# Designing a minibinder for a cupin type-2 domain-containing protein

The target is a cupin type-2 domain-containing protein from Alphaproteobacteria.

Target sequence: MKTFTYAAVSPPDHGTPAAAFGKHVIRMLAANTGGALGMLEAIVPPGEGPPLHVHEREDEFFRVLSGCFGFWCAGDYVELAEGGCIALPRGVPHRFRNIGETEGRLMAVVTPGGFEAFFPIIELCKPETPEQIASVAMAFGLTFLPNEDRKVA

Starting binder sequence: DVLFDFFSKLSLSKLKKAREIVLLAPYNDIVKRFARFLKVMIRVRKREENGEDAEELIEEALRIMRR

Predicted structure:
């Protein structure tokens, strides 16, 4: 069955900023694609990235738009430079980190759409404690985990 | 309940805005459930602003997020 029948378009300057856990730009919401996908960009300072986490309902695709990123998934690790792509399955712990010395940028696609609304919700509601943040994340099917013990030296 | 406690302290305006945002992404069952939770929280806030009892709505909100 079709989820949408006409092109969903996000021109180069289009997007809704969301300042939550760094900078994000929401390019497409599930409403734009009948639930088929959500699309966002993450703008990531050097050395930064989310804690290890799991999405219950979404697979996540990344393309490195600029910079160099490390990706962890289920105990595996890969580094990708500009143009690199990775697909991360739902239900499996993952994280990424900007391993370069300049600001990096990722395009992220989630399928199905839904999780992309997490960032504007955090920006609007501004939960302050780790417990509050974790509870909002769980309302989006997102669970934070302890980071793997891996040295960066 | 940490989620309920946090959202119960938000203004009616913020609750409405939060639901509008979530309704742009309501195509999976988890996000749909959160949208329903926010709808009930809006009703709770409205009753409280009118000096009305909200106990049954509070119980409903807690049930929604328990699955």
């Amino acid at each position: 069955m079709k989820t949408f029948t006409y092109a969903a378009v996000s021109p180069p300057d289009h997007g809704t900023p969301a300042a939550a856990f760094g900078k994000h730009v929401i390019r497409m919401l599930a409403a734009n694609t009948g639930g088929a996908l959500g699309m966002l960009e993450a703008i990531v300072p050097p050395g930064e990235g989310p804690p290890l986490h799991v999405h219950e309902r979404e697979d996540e695709f990344f393309r490195v738009l600029s910079g160099c990123f490390g990706f962890w998934c289920a105990g595996d690790y890969v580094e990708l430079a500009e143009g690199g792509c990775i697909a991360l399955p739902r239900g499996v712990p993952h994280r990424f980190r900007n391993i370069g010395e300049t600001e990096g940028r990722l395009m992220a696609v989630v399928t199905p759409g839904g999780f992309e609304a997490f960032f504007p919700i955090i920006e609007l509601c501004k939960p302050e404690t780790p417990e509050q943040i974790a509870s909002v994340a769980m309302a989006f099917g997102l669970t934070f985990l302890p980071n793997e013990d891996r040295k960066v030296a | 309940d940490v989620l309920f406690d946090f959202f119960s302290k938000l203004s009616l305006s913020k609750l409405k805005k939060a639901r509008e945002i979530v309704l742009l992404a309501p195509y999976n069952d988890i996000v749909k459930r959160f949208a329903r939770f926010l709808k009930v929280m809006i009703r709770v806030r409205k009753r409280e602003e009118n000096g009305e009892d909200a106990e049954e709505l509070i119980e409903e909100a807690l049930r929604i997020m328990r699955r």

All structures and outcomes here are computed predictions, not experimental measurements.

## 1. L3->H

The binder's L3, in helix 1, rests against target S135 and V136. Replacing it with histidine is predicted to be strongly deleterious. H3 makes a backbone hydrogen bond to S135 and touches target M138, but leaves V136. A polar ring is probably a poor substitute for leucine beside that hydrophobic side chain.

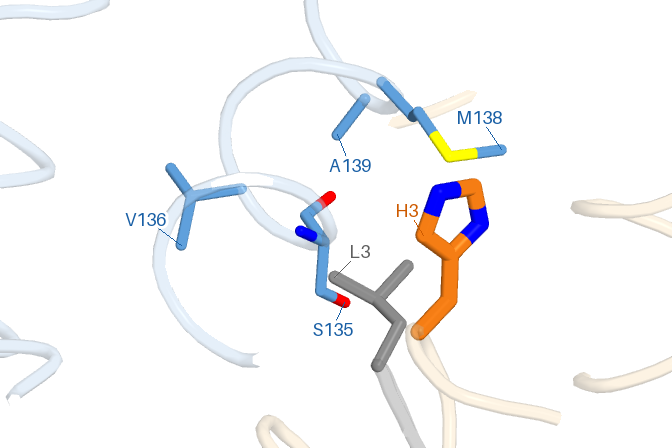
L3->H near target S135, V136, M138 and A139, with the old side chain gray, the new one orange and target residues blue. Each close-up shows one of several predicted models, with close polar atoms joined by dashes; the description keeps to bonds found in a majority of the models.

## 2. Y27->E

Binder Y27, in the loop between helices 2 and 3, lies across target A30, A31, G34 and G35. With glutamate here, the design is predicted to bind more weakly. E27 only grazes target M1, G34 and R57. This patch of alanines and glycines likely offers a charged group little to pair with.

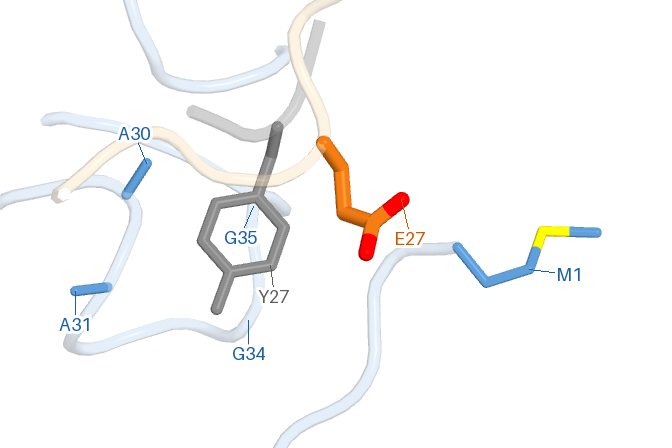
Y27->E with target M1, A30, A31, G34 and G35.

## 3. F34->M

F34, in the binder's helix 3, packs against target A139 and F140. The methionine variant is much less likely to bind, by the model. M34 hardly reaches A139 and loses F140, while binder F7 comes away from target C125 and V136. A flexible chain apparently cannot fill this hydrophobic site as the broad ring does.

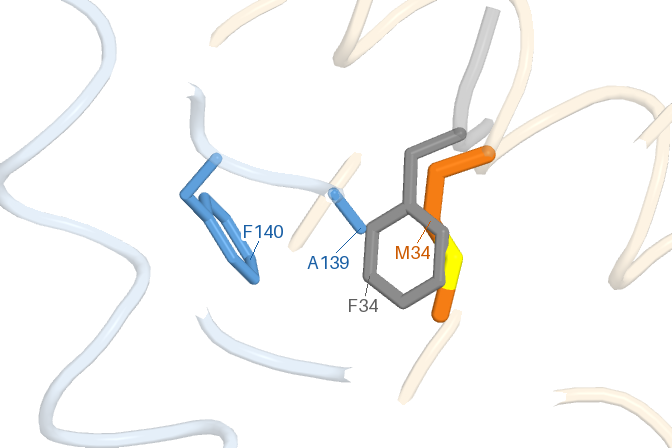
F34->M beside target A139 and F140.

## 4. F34->A

This mutation cuts the same ring, which meets target A139 and F140, back to a methyl group. It is predicted to diminish binding sharply. The model finds no reliable placement for the binder, so there are no new contacts to read. Together with the methionine result, this suggests that the ring anchors the interface.

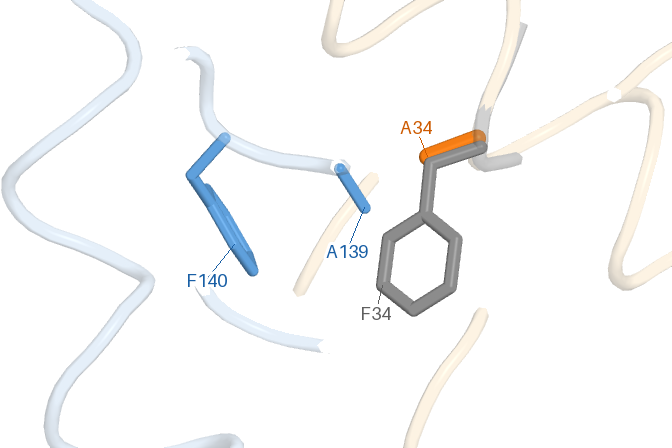
F34->A beside target A139 and F140.

## 5. A25->K

Binder A25, at the end of helix 2, sits against target G114. Lysine in its place is predicted to be highly deleterious. The complex cannot be modelled with confidence. Alanine against glycine implies a close approach to the target's backbone, probably with no room for a long, charged side chain.

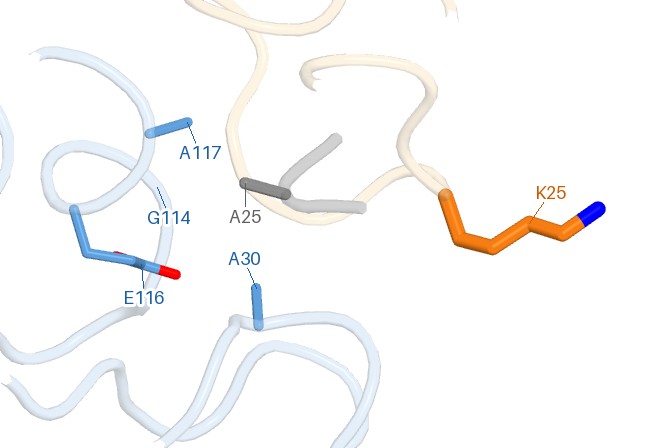
A25->K, laid onto the earlier design's pose, with target A30, G114, E116 and A117.

## 6. K16->E

K16, in the binder's helix 2, has no lasting contact with the target. Reversing its charge is predicted to be neutral, and the mutation is not kept. E16 stays clear of the target too, which likely explains why either charge serves.

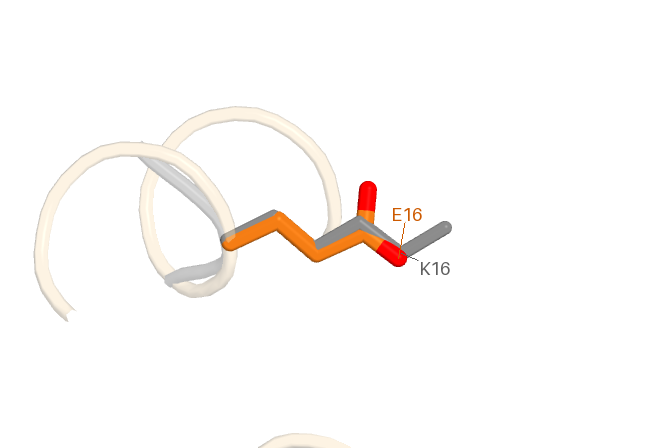
K16->E, with no target residue near enough to be drawn.

## 7. F6->L

In the binder's helix 1, F6 covers target C125, K126, P127 and Q132. The model rates the leucine variant as less likely to bind. L6 keeps much of that footprint but lets go of K126, and packing shifts elsewhere, with binder F7 losing target V136. Leucine is hydrophobic but probably too small to span this surface.

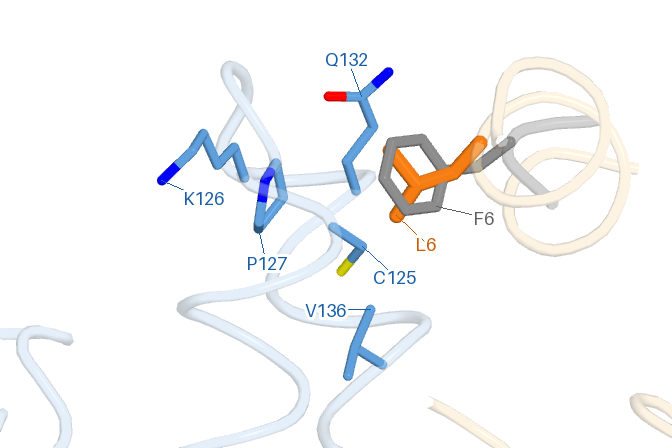
F6->L among target C125, K126, P127, Q132 and V136.

## 8. Y27->A

Alanine replaces the binder's loop tyrosine, which lies over target A30, A31, G34 and G35. The mutation is predicted to be beneficial and is carried forward in the best design so far. A27 touches target G35 and G113, and binder L24 gains a backbone-to-backbone hydrogen bond with target A30. The smaller residue may let the loop settle closer.

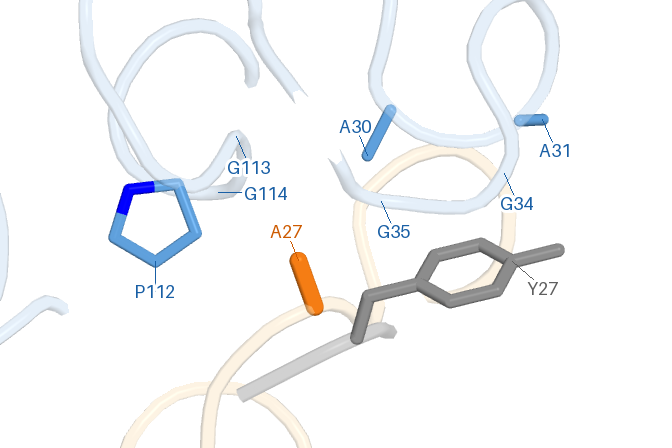
Y27->A with target A30, A31, G34, G35, P112, G113 and G114.

## 9. P26->F

Next door in the binder's loop, P26 only brushes target A30. Phenylalanine here is predicted to boost binding, and joins A27 in the best design so far. F26 makes just as little contact, but binder A25 now reaches target E116 and binder N28 hydrogen-bonds to the backbone of target G113. The gain may come from lifting proline's constraint on the loop.

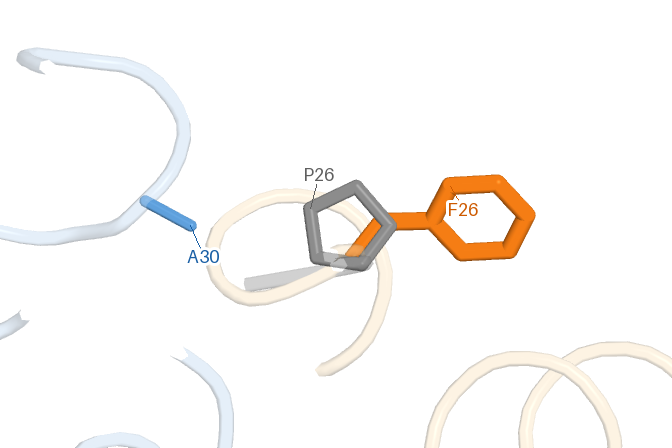
P26->F next to target A30.

## 10. L24->P

Binder L24, late in helix 2, packs on target L29 and A31 and forms backbone hydrogen bonds with A30 and A31. The proline variant is predicted to bind more weakly. P24 keeps the hydrogen bonds and the L29 contact but no longer packs on A31. Proline also lacks the amide hydrogen that a helix uses, so it may strain this turn.

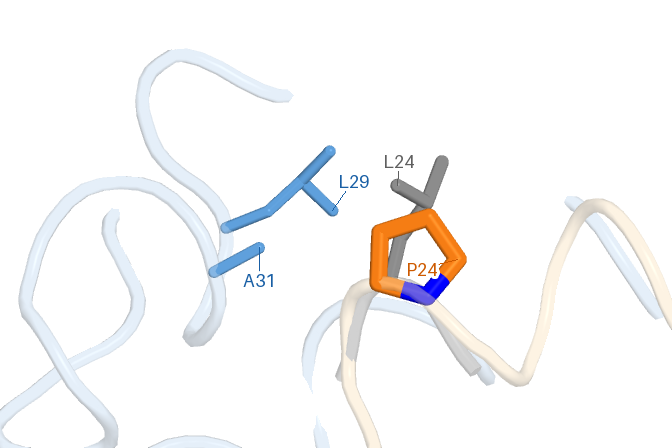
L24->P beside target L29 and A31.

## 11. F26->A

The binder's recently added F26, which just skims target A30, becomes alanine. This design is predicted to bind more tightly and becomes the best design so far, carrying A26 and A27. A26 only grazes target M1. Binder V31 gains packing on target F140, while binder N28 loses its bond to target G113. The ring seems unnecessary, which fits proline removal as the source of the earlier gain, though the contacts do not clearly explain alanine's further advantage.

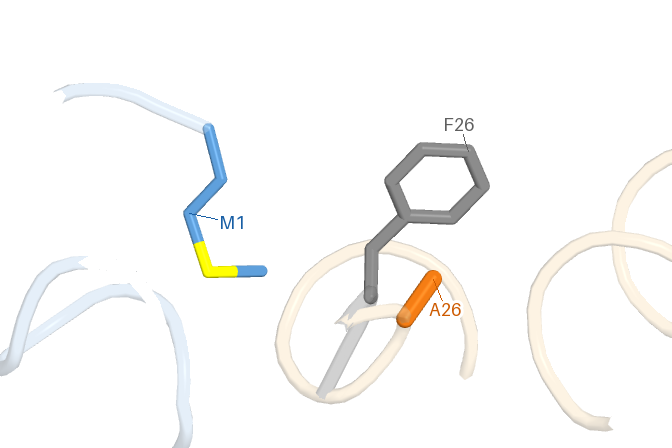
F26->A near target M1.

## 12. A25->S

Serine adds a hydroxyl to binder A25, whose methyl group meets target G114. The predicted effect is neutral, so alanine stays. S25 keeps G114 and hydrogen-bonds to target E116, while binder L24 loses its backbone bond to target A30. Serine seems small enough to fit, and the gain and loss may cancel.

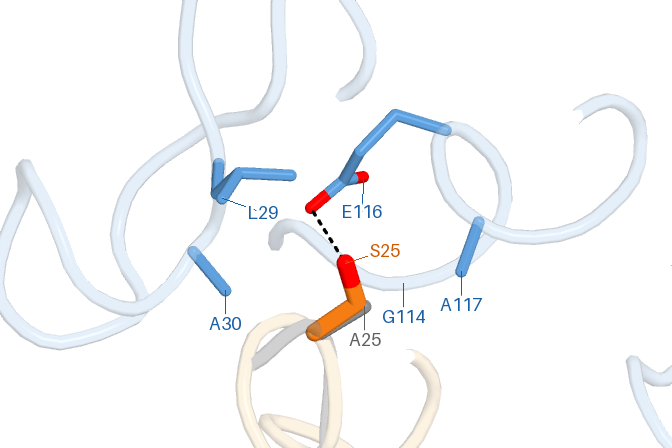
A25->S with target L29, A30, G114, E116 and A117.

## 13. L3->F

Binder L3, packed on target S135 and V136, is enlarged to phenylalanine. Predicted binding is essentially unchanged, and leucine is retained. F3 holds both contacts and extends to target A139, though binder F7 loses target C125. Since this ring is tolerated, histidine's problem was probably polarity rather than bulk.

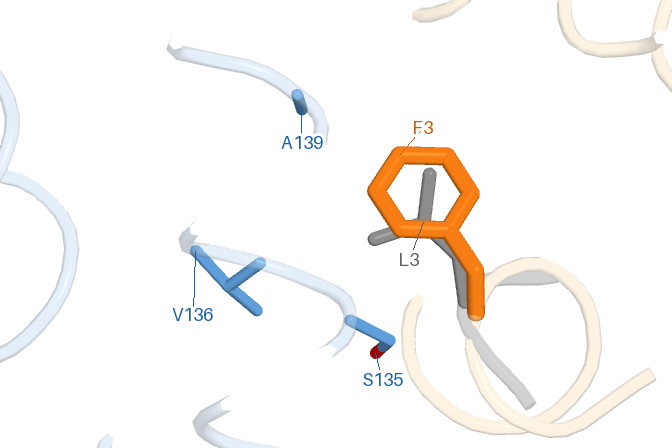
L3->F against target S135, V136 and A139.

## 14. A27->Y

Binder A27, now touching target M1, G35 and G113, reverts to tyrosine. The reversion is predicted to be neutral and is not adopted. Y27 again covers target A30, A31, G34 and G35, and binder L24 loses its backbone bond to A30. Alanine's earlier advantage may have depended on having proline at binder position 26, or may be less robust than it first looked.

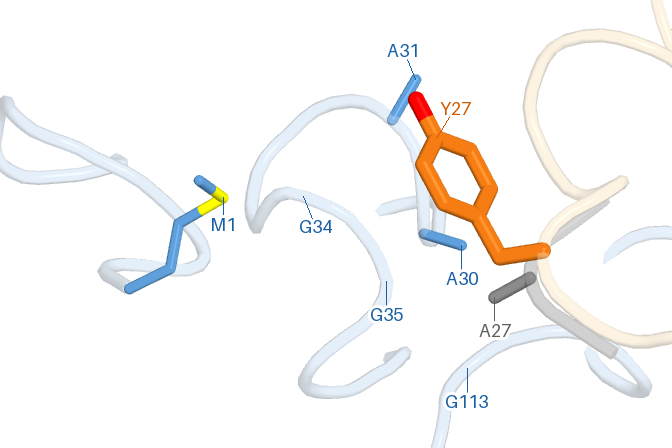
A27->Y with target M1, A30, A31, G34, G35 and G113.

## 15. L24->Q

Glutamine replaces binder L24, which packs on target L29 and A31 and bonds through its backbone to A30 and A31. By the model, the variant is about as likely to bind, and L24 remains. Q24 reproduces all these contacts. The position appears to need an ordinary helical backbone and some side-chain reach more than strong hydrophobicity.

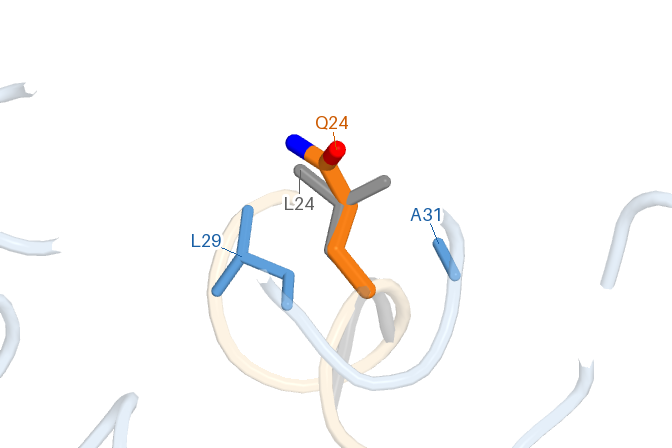
L24->Q beside target L29 and A31.

## 16. V2->I

At the start of the binder's helix 1, V2 leans on target E131, Q132 and S135. Isoleucine is predicted to make little difference and is not carried forward. I2 touches the same residues, and its extra carbon probably has little to gain on this polar surface.

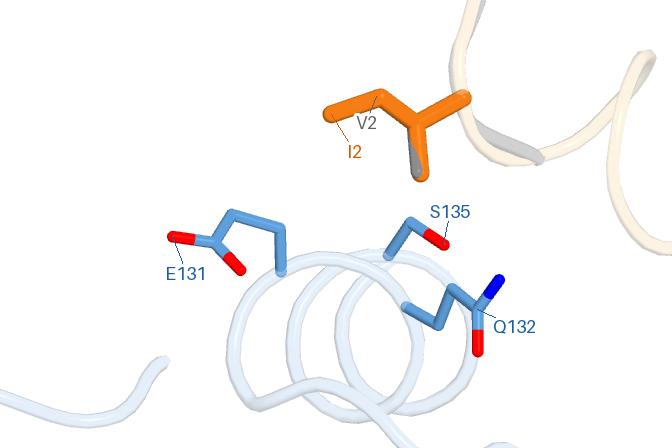
V2->I near target E131, Q132 and S135.

## 17. N28->E

Binder N28, in the loop before helix 3, packs on target R57 and hydrogen-bonds to target E58. Glutamate here is predicted to diminish binding. E28 loses both contacts and touches target P112 instead, and binder D29 loses its salt bridge to R57. Asparagine can donate a hydrogen bond to E58, whereas a second carboxylate is likely repelled by it.

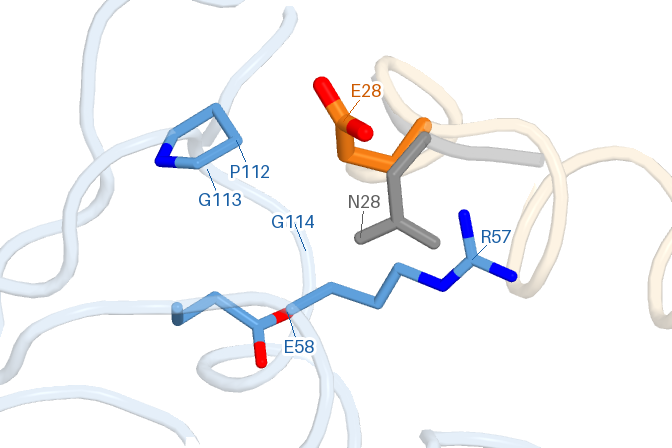
N28->E with target R57, E58, P112, G113 and G114.

## 18. A25->L

Leucine takes the place of binder A25 against target G114. The design is predicted to bind far more weakly. L25 adds contacts with target L29, E116 and A117, but binder L24 loses its backbone bond to target A30, and binder V31 leaves target F140. The extra bulk probably wedges the proteins apart. With lysine also disfavored and serine tolerated, size looks like the limit here.

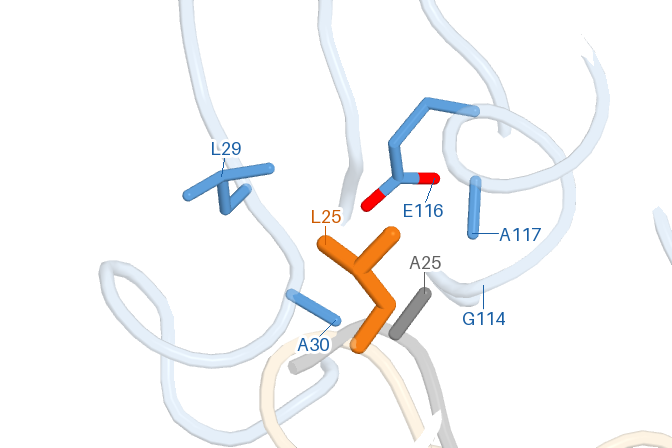
A25->L with target L29, A30, G114, E116 and A117.

## 19. I30->T

I30, in the binder's helix 3, contacts target E56, R57, F140 and G141. Threonine is predicted to be neutral, so isoleucine stays. T30 keeps F140 and hydrogen-bonds to R57, while binder D29 loses its salt bridge with that arginine. At this partly polar site, the new bond may offset what is lost.

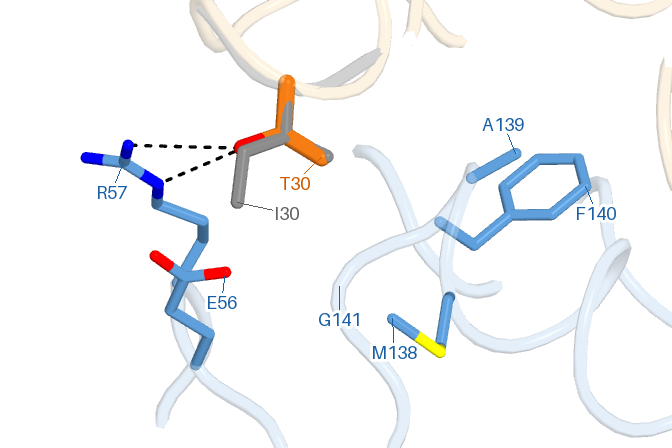
I30->T among target E56, R57, M138, A139, F140 and G141.

## The best design

The best design overall is design 11, which differs from the start by P26->A and Y27->A. It is predicted to bind far more tightly than the starting binder, and its interface is modelled with confidence.

Final binder sequence: DVLFDFFSKLSLSKLKKAREIVLLAAANDIVKRFARFLKVMIRVRKREENGEDAEELIEEALRIMRR

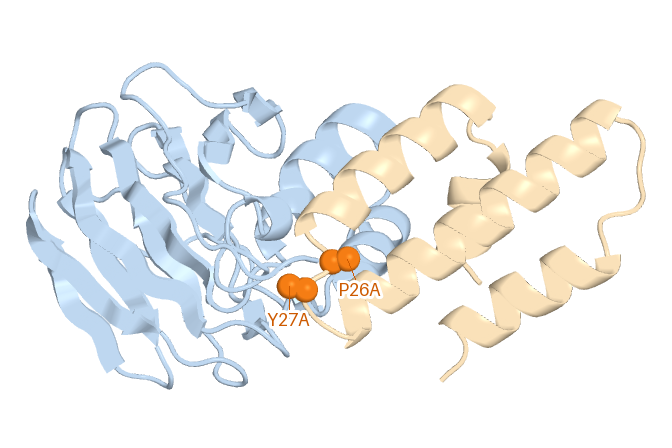
The final complex, with the target pale blue, the binder pale orange and the side chains that differ from the start as orange spheres.

## What this target wants from a binder

The predictions favor hydrophobic packing along the target's stretch from P120 to F140. Binder F34, against target A139 and F140, and binder F6, over target C125 to P127, both fare better than their smaller replacements. Binder position 3 takes leucine or phenylalanine beside target V136, but histidine is disfavored. Binder F7, L10, I21, V22 and V31 also line the interface, though their individual roles are untested.

Around the binder's central loop, the predictions favor a close fit. Position 25 should stay as small as alanine or serine against target G114. Position 24, whose backbone bonds to target A30 and A31, accepts leucine or glutamine. Alanine is the best residue tried at 26, and either alanine or tyrosine can then follow at 27. N28 supplies a hydrogen bond to target E58. Binder positions 2, 16 and 30 tolerate the substitutions tried.

The main things to avoid in the binder, by the model, are smaller side chains at 6 or 34, a polar ring at 3, bulk at 25, proline at 24 or 26, and glutamate at 27 or 28.